The starting design was an antibody Fv set against an Ada metal-binding domain-containing protein from Pseudomonadota. All structures and binding changes described here came from a prediction model, not from experiments.

Target sequence: MDMGLDQDACWRAVVARDARFDGRFFTGVVSTGIYCRPVCPARTPKRENVVFHPTAAAAEASGLRACLRCRPETAPDFAGWRGET

Starting Fv, numbered sequentially along each chain: VH: DVQLQESGPSLVKPSQTLSLTCSVTGDSSNIPLWSWIRKFPGNRLEYMGYVNSLGGADYNPSLKSRISITRDTSKNQYYLDLNSVTTEDTATYYCANRTGYYWGQGTLVTVSA VL: DIVLTQSPATLSVTPGNSVSLSCRASQSIDNNLHWYQQKSHESPRLLIKYASQSMSGIPSRFSGSGSGTDFTLSINSVETEDFGMYFCQQDTDKLATFGGGTKLEIK

The predicted pose of the binder on its target:
């Protein structure tokens, strides 16, 4: 279960490619095993295949790899991905 | 934390099916993608495939005709079935999450008459 | 098929010296190259993701560089605990594959 993320808001941001959310969450596509930025230019996935993660680190730990098109592994790092303190 | 343990036979005869279980303990609720990897004698690693939380799987093309990777969510277990084994399938088998953050300790399986 | 070629196959080094391990991809994989360490009787451990991003808890003497087809894992001032196998792995849209490994051993 996704704690603290508004699922409908995240989905709307993905459909719109809303740049205000870039780095604020990541779109995981379980069927293909990738995660993307909300602004990814690739085709919008089916809603039922999507899981939202608060950080790239969470998406990576869940088993998803970075999308080759939108390069989410280079998105802003909000503490936890690299373990910086 | 997440812990993985492979189990199953250590010796399998040629032409039989190799069946292994990965048991996962700890907080794995956010880890939907699980894989099997094997290490041959001589230290070569081969990625065998993975299963997702929807039940779909993606397999190494060289194994596609004889591999099955499945899951039982209620038991938090993941399974490898490799049909029609030969001595070439002798290896240490690992379960891991798809991105390699968590690994089991590995189990040596020998295929011998 | 994306083939990863690691060299050298074996690298003998005296502790305290620095080494570089090479991984070459048969076609461009951008930054999608990851490095694993496997010591005797242990499972593989992820060291570096995306060519240069160190995993939490990995000693700073390990670093990765490269993009496209040519990648390097550098170990500055090798310690006795570093001996073992090192594998590169690619993970693109195609099936993940591993390089053949480099054995790092004491000289």
């Amino acid at each position: 279960m996704d704690m603290g993320l508004d699922q409908d808001a995240c989905w709307r941001a993905v459909v719109a490619r809303d740049a205000r959310f870039d780095g604020r969450f990541f779109t995981g596509v379980v069927s293909t095993g990738i995660y993307c930025r909300p602004v990814c230019p690739a085709r919008t996935p089916k809603r039922e295949n999507v899981v939202f993660h608060p950080t790239a680190a969470a998406a990576e730990a869940s088993g998803l790899r970075a999308c080759l098109r939108c390069r989410p592994e280079t998105a802003p790092d909000f503490a936890g991905w690299r373990g910086e303190t | 934390d997440v812990q993985l343990q492979e189990s199953g036979p250590s010796l399998v005869k040629p032409s039989q099916t190799l069946s292994l279980t990965c048991s996962v303990t700890g907080d794995s609720s956010n880890i939907p993608l699980w894989s099997w990897i094997r290490k041959f004698p001589g230290n070569r690693l081969e990625y065998m495939g993975y299963v997702n939380s929807l039940g779909g799987a993606d397999y190494n093309p060289s194994l596609k005709s004889r591999i099955s990777i499945t899951r039982d969510t209620s038991k938090n277990q993941y399974y490898l079935d490799l049909n029609s084994v030969t001595t070439e399938d002798t290896a240490t088998y690992y379960c891991a999450n798809r991105t390699g953050y968590y690994w089991g300790q590995g189990t040596l399986v020998t295929v011998s008459a | 098929d994306i083939v990863l070629t690691q060299s050298p196959a074996t690298l003998s080094v005296t502790p305290g010296n620095s080494v570089s391990l090479s991984c070459r991809a048969s076609q461009s994989i951008d930054n999608n190259l990851h490095w694993y360490q496997q010591k005797s009787h242990e499972s593989p451990r992820l060291l570096i993701k995306y060519a240069s991003q160190s995993m939490s808890g990995i000693p700073s003497r390990f670093s990765g560089s490269g993009s496209g087809t040519d990648f390097t894992l550098s170990i500055n001032s090798v310690e006795t605990e570093d001996f073992g196998m090192y594998f590169c792995q690619q993970d693109t849209d195609k099936l993940a594959t591993f390089g053949g490994g480099t054995k790092l051993e004491i000289k």

The Fv sat over the end of a target helix (Glu60 to Ser62) and the loop after it. Heavy-chain CDR-H1 and CDR-H3 covered this stretch, while heavy-chain Leu54 reached target Val30 and Asn49. The light chain met target Glu60, Arg65, Ala66 and Glu73. Each variant was compared with the template, the best design up to that point.

Heavy-chain Y101R was predicted to impair binding severely. In CDR-H3, Tyr101 had rested against target Glu60 and Ala61. Arginine could in principle pair with the glutamate, but the model found no reliable placement for the Fv, suggesting that charge could not replace the ring's flat surface.

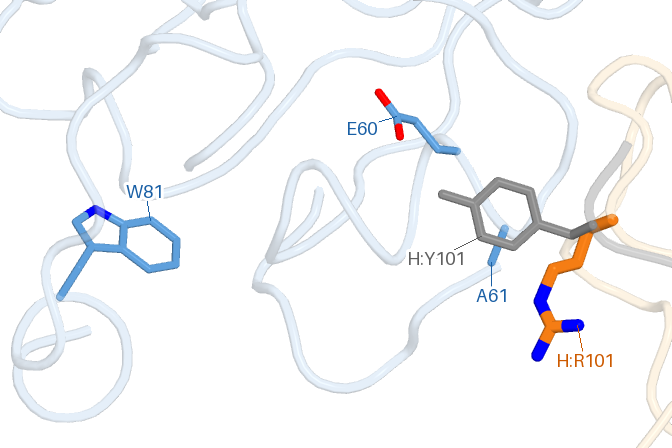
Heavy-chain Y101R near target Glu60, Ala61 and Trp81, with the old side chain gray, the new one orange and target residues blue. Only one of the repeated predictions is pictured each time, with dashes for its possible hydrogen bonds; only those that persist from model to model count as bonds in the text.

Heavy-chain L54Q + Y101N with light-chain Y50V was far less likely to bind, by the model. Heavy-chain Leu54 and Tyr101 gave way to polar amides, and light-chain Tyr50, which had lain across target Glu60, Ala66 and Glu73, shrank to valine. The complex became uncertain, and no single edit could be blamed.

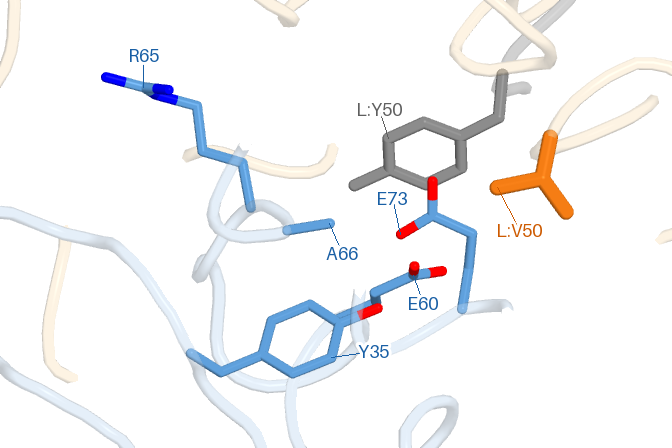
Light-chain Y50V with target Tyr35, Glu60, Arg65, Ala66 and Glu73.

Heavy-chain R98L was predicted to diminish binding sharply. Arg98 of CDR-H3 had hydrogen-bonded to the backbone of target Gly33 and Gly63, though it lay near the like charge of target Arg65. Leucine removed that charge but left no dependable pose, perhaps because it put nonpolar bulk against polar backbone.

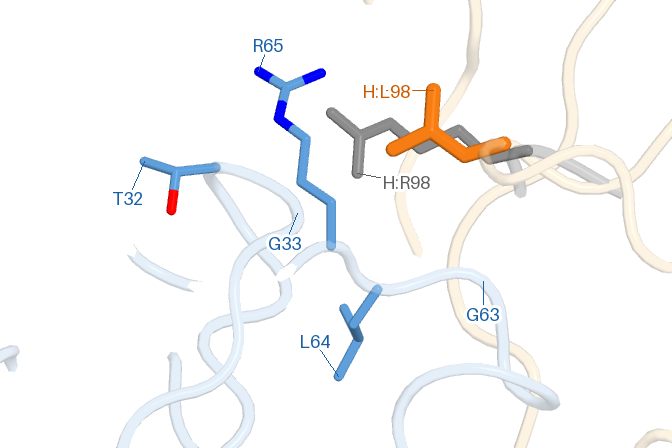
Heavy-chain R98L with target Thr32, Gly33, Gly63, Leu64 and Arg65.

Heavy-chain Y50H + L54H + T99H was far inferior by the score. Tyr50 of this chain had only grazed target Thr32, but Thr99 had hydrogen-bonded to the backbone of target Glu60 and nestled against Gly63 and Leu64. A ring may have crowded that spot, although the loss of heavy-chain Leu54 and an unresolved pose left the cause open.

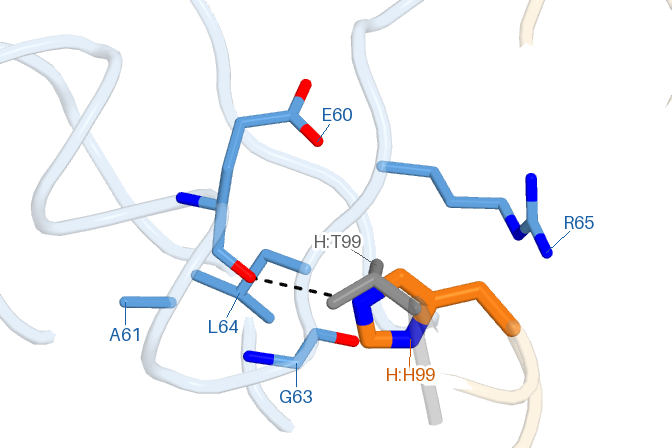
Heavy-chain T99H with target Glu60, Ala61, Gly63, Leu64 and Arg65.

With heavy-chain N97D + R98Y, predicted binding fell steeply. Asn97 had hydrogen-bonded to the backbone of target Ala61. Aspartate cannot donate such a bond to a carbonyl, and tyrosine could hardly reproduce the bonds of Arg98. Either change might explain why the Fv no longer docked convincingly.

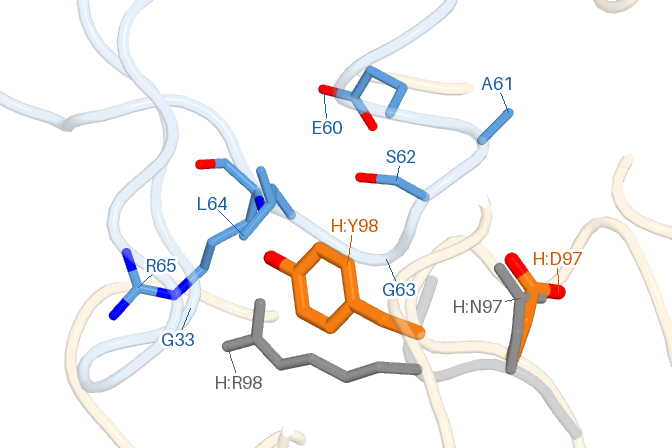
Heavy-chain N97D + R98Y laid onto the earlier pose, near target Gly33 and Glu60 to Arg65.

Heavy-chain N52F with light-chain D91S + T92D was predicted to impair binding. Heavy-chain Phe52 merely brushed target Val30 and Ser31, as asparagine had. In CDR-L3, Asp92 stayed peripheral, while Ser91 still touched target Arg65 but lacked the salt bridge. That loss was a plausible cause, despite a new hydrogen bond from light-chain His34 to the same arginine.

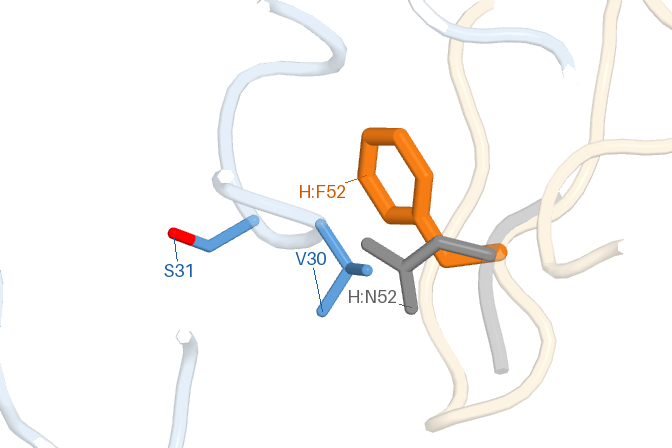
Heavy-chain N52F beside target Val30 and Ser31.

Heavy-chain S29F with light-chain N31R + D93E was predicted to improve binding and became the template. In CDR-L1, Arg31 turned a hydrogen bond with target Glu73 into a salt bridge, while approaching the like charge of target Arg71. Neither heavy-chain Phe29 nor light-chain Glu93 held a steady contact, so the bridge was the most visible explanation, though it was not tested alone.

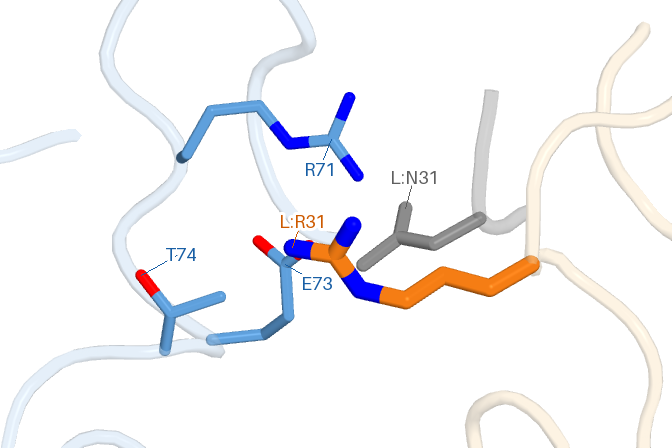
Light-chain N31R with target Arg71, Glu73 and Thr74.

Heavy-chain N97Y + R98E was much less likely to bind, by the model. Both replaced residues had bonded to target backbone, at Ala61, Gly33 and Gly63. Glutamate might have complemented target Arg65, but it cannot donate hydrogen bonds to carbonyls, and tyrosine added bulk next door. No trustworthy pose emerged.

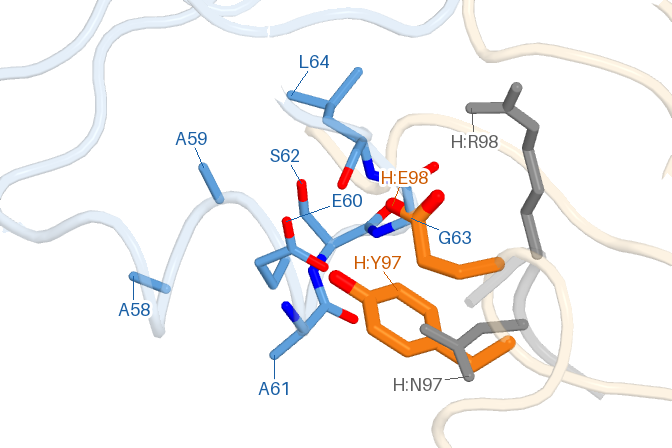
Heavy-chain N97Y + R98E laid onto the earlier pose, near target Ala58 to Leu64.

Heavy-chain L54T was inferior by the score. In CDR-H2, Leu54 had packed against target Val30, Ser31 and Asn49, whereas threonine kept no lasting contact. Heavy-chain Tyr102 gained packing on target Ala61, but this single edit suggested that the site needed leucine's nonpolar reach.

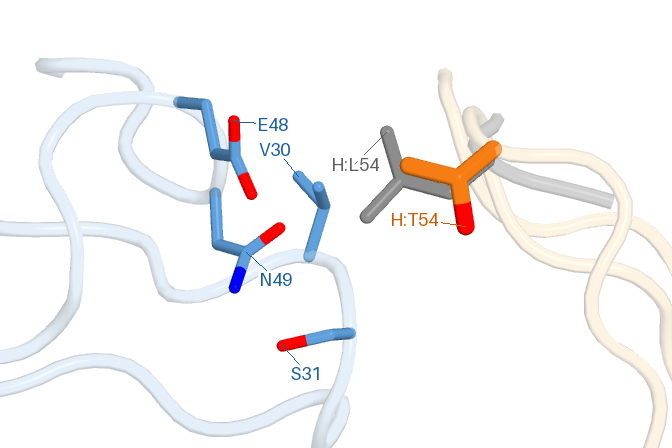
Heavy-chain L54T with target Val30, Ser31, Glu48 and Asn49.

Heavy-chain Y102W with light-chain Y50L was predicted to diminish binding greatly. Heavy-chain Trp102 remained at the fringe of target Ala61. In CDR-L2, Leu50 only skimmed target Glu60, giving up tyrosine's hydrogen bonds and its packing on target Ala66 and Glu73. Heavy-chain Tyr101 and light-chain Lys49 picked up bonds to Glu60, apparently too little to replace the ring.

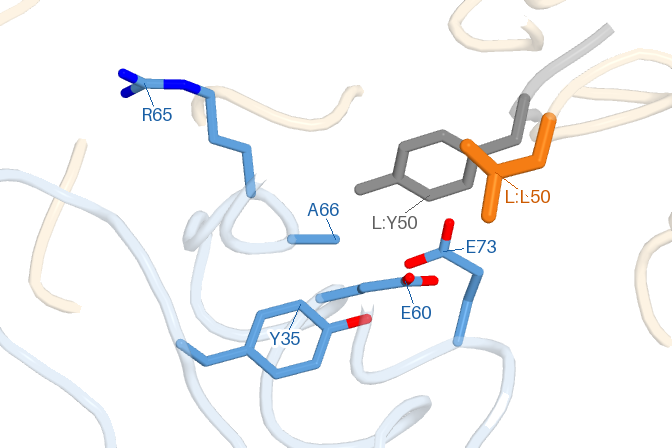
Light-chain Y50L with target Tyr35, Glu60, Arg65, Ala66 and Glu73.

Heavy-chain N30Y + L54S + N97W proved far inferior by the score, with no settled pose. Asn30 had made only glancing contact with target Met1. The likelier causes were the shortening of Leu54 and the large indole in place of the backbone-binding Asn97.

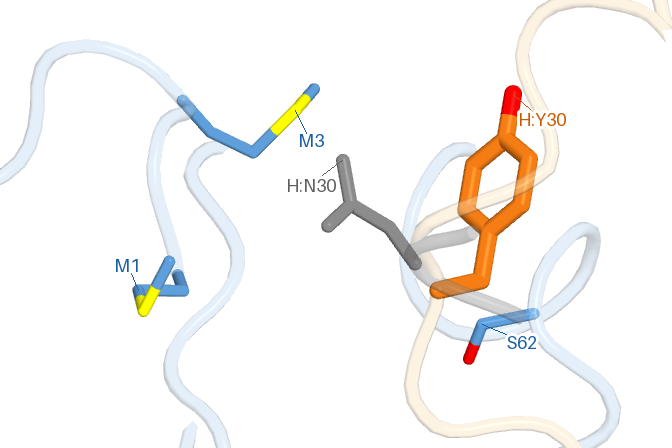
Heavy-chain N30Y laid onto the earlier pose, near target Met1, Met3 and Ser62.

Heavy-chain N97F alone was predicted to impair binding. The ring packed on target Ala61 and Ser62 but could not keep the hydrogen bond to Ala61. Nearby contacts shifted: heavy-chain Ile31 reached target Val51, while heavy-chain Pro32 lost target Val30 and Ser62. A small polar side chain seemed to suit this helix end better.

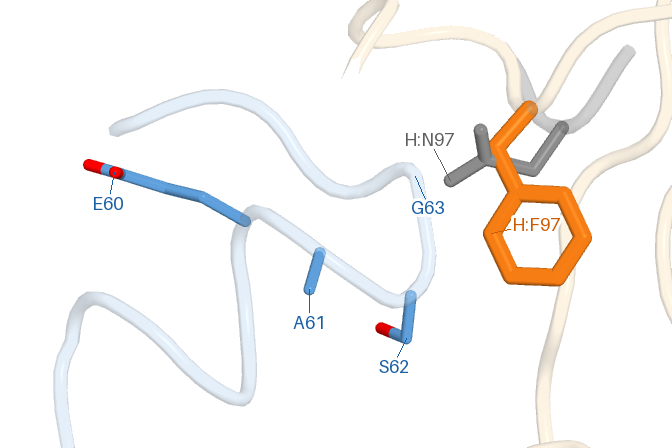
Heavy-chain N97F with target Glu60, Ala61, Ser62 and Gly63.

Heavy-chain P32L was predicted to boost binding and was carried forward. In CDR-H1, proline had touched target Val30 and Ser62. Leucine packed on target Val51 and Ser62, and both it and heavy-chain Leu33 made backbone-to-backbone hydrogen bonds with Ser62. Proline has no backbone NH and restricts a loop's shape, so the gain probably came from the backbone as well as the longer side chain.

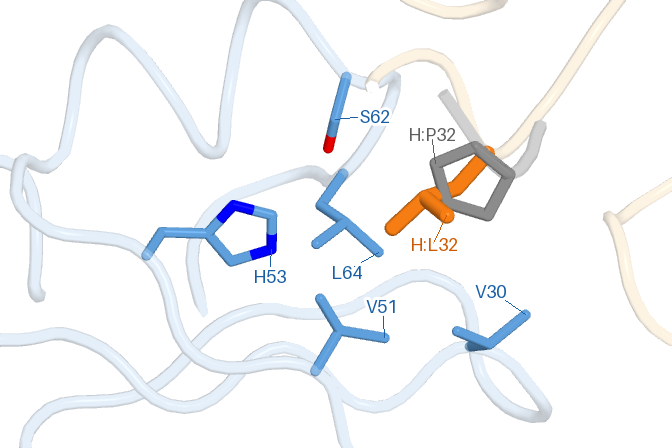
Heavy-chain P32L with target Val30, Val51, His53, Ser62 and Leu64.

Heavy-chain S53I left predicted binding about the same, and the template stayed. Like serine, isoleucine hardly reached target Val30, so its extra nonpolar surface went unused. Target Glu60 traded a hydrogen bond with light-chain Tyr50 for one with heavy-chain Tyr101.

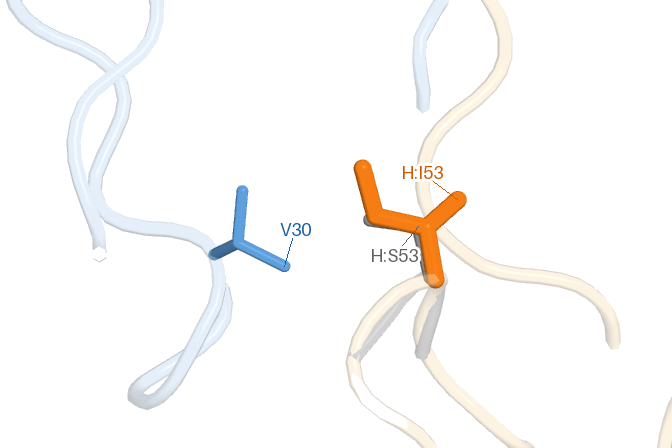
Heavy-chain S53I beside target Val30.

Heavy-chain F29I was comparable by the score and was not kept. Both side chains lay at the edge of the interface, scarcely meeting target Met1. New packing of heavy-chain Asn30 on target Met3 and heavy-chain Tyr102 on target Ala61 brought no clear benefit.

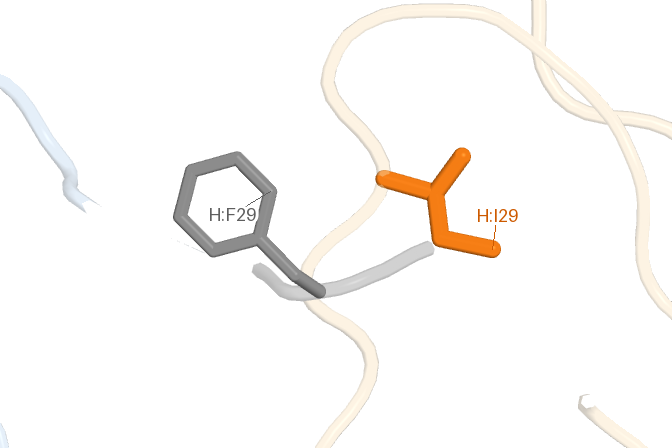
Heavy-chain F29I, with the old binder laid onto the new pose and no target residue close enough to draw.

Heavy-chain N30K with light-chain N32D was about as likely to bind as the template, by the model, and was set aside. Heavy-chain Lys30 stayed marginal. Light-chain Asp32 exchanged a hydrogen bond with target Arg71 for a salt bridge but sat near target Glu73, so attraction and repulsion may have cancelled.

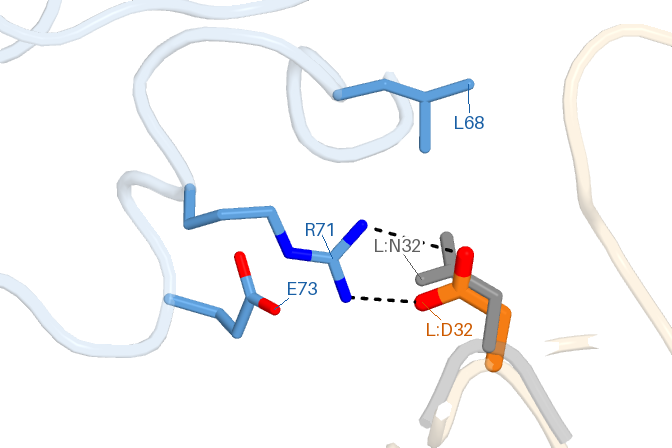
Light-chain N32D with target Leu68, Arg71 and Glu73.

Heavy-chain L33R with light-chain D30Y + D91R was predicted to impair binding drastically, and the pose became unreliable. Heavy-chain Leu33 had packed on target Gly33, Gly63 and Leu64, an awkward place for a charge. The light-chain edits removed a salt bridge to target Arg71 and put a positive charge beside target Arg65. Any of these could have contributed.

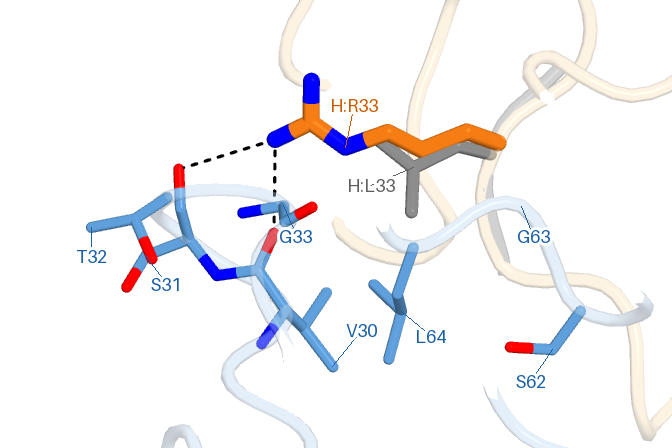
Heavy-chain L33R with target Val30 to Gly33 and Ser62 to Leu64.

Heavy-chain L33I + R98G was superior by the score and became the template. Ile33 kept the packing on target Gly63 and Leu64 but lost the backbone bond to Ser62. Gly98 gave up arginine's hydrogen bonds and its closeness to target Arg65, while light-chain Lys94 gained a backbone hydrogen bond at target Ser31 and packing on Thr32. Charge relief alone was an unlikely explanation, since leucine had also offered it. Glycine may have made room that larger replacements did not, but its effect could not be separated from that of Ile33.

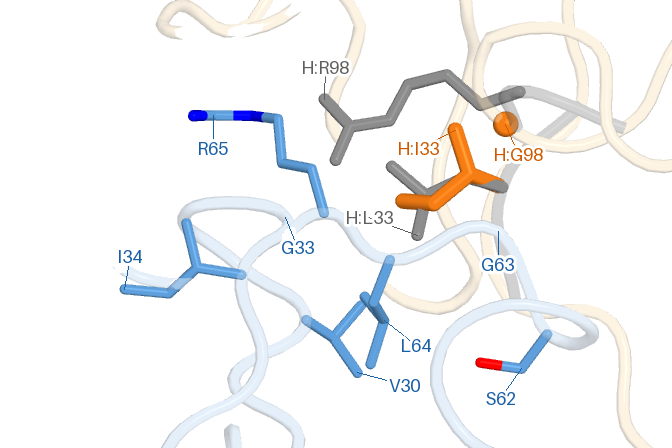
Heavy-chain L33I + R98G with target Val30, Gly33, Ile34 and Ser62 to Arg65.

This variant was the best overall, with a confidently modelled interface and a large predicted improvement over the start. It carried heavy-chain S29F + P32L + L33I + R98G and light-chain N31R + D93E.

Final sequence: VH: DVQLQESGPSLVKPSQTLSLTCSVTGDSFNILIWSWIRKFPGNRLEYMGYVNSLGGADYNPSLKSRISITRDTSKNQYYLDLNSVTTEDTATYYCANGTGYYWGQGTLVTVSA VL: DIVLTQSPATLSVTPGNSVSLSCRASQSIDRNLHWYQQKSHESPRLLIKYASQSMSGIPSRFSGSGSGTDFTLSINSVETEDFGMYFCQQDTEKLATFGGGTKLEIK

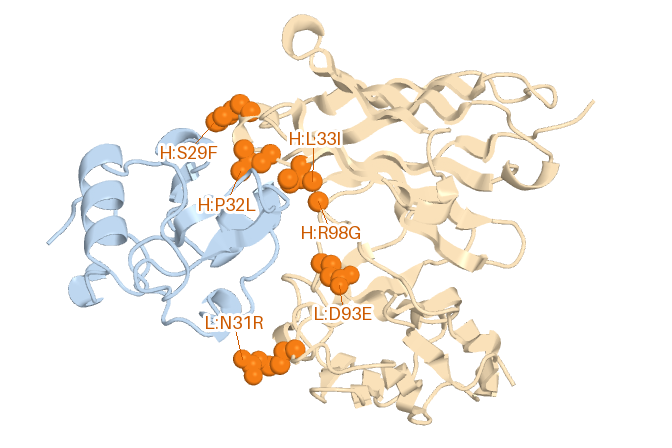
The final complex, with the target pale blue, the binder pale orange and side chains that differ from the start as orange spheres.

Against this target, the predictions favored a close fit around the helix end and loop from Glu60 to Ala66. On the heavy chain, that meant leucine at 32 to pack on target Val51 and bond through its backbone to Ser62, and an aliphatic residue at 33 against target Gly63 and Leu64. They also favored heavy-chain Leu54 on target Val30 and Asn49, Asn97 bonding to the backbone of target Ala61, and Tyr101 over target Glu60 and Ala61. Heavy-chain position 98 did best as glycine, at least alongside Ile33.

On the light chain, the model preferred Tyr50 across target Glu60, Ala66 and Glu73, although its hydrogen bond to Glu60 was dispensable. The best design also kept light-chain Lys49 paired with target Glu60, Asp30 paired with target Arg71, and Asp91 against target Arg65. The salt bridge from light-chain Arg31 did not persist in that design, so its value remained uncertain.

The predictions argued against rings at heavy-chain 97, short polar residues at heavy-chain 54, leucine at heavy-chain 98, and replacing heavy-chain Tyr101 or light-chain Tyr50 with non-aromatic residues. Swapping nonpolar groups at the rim, or adding a charge between target Arg71 and Glu73, offered little.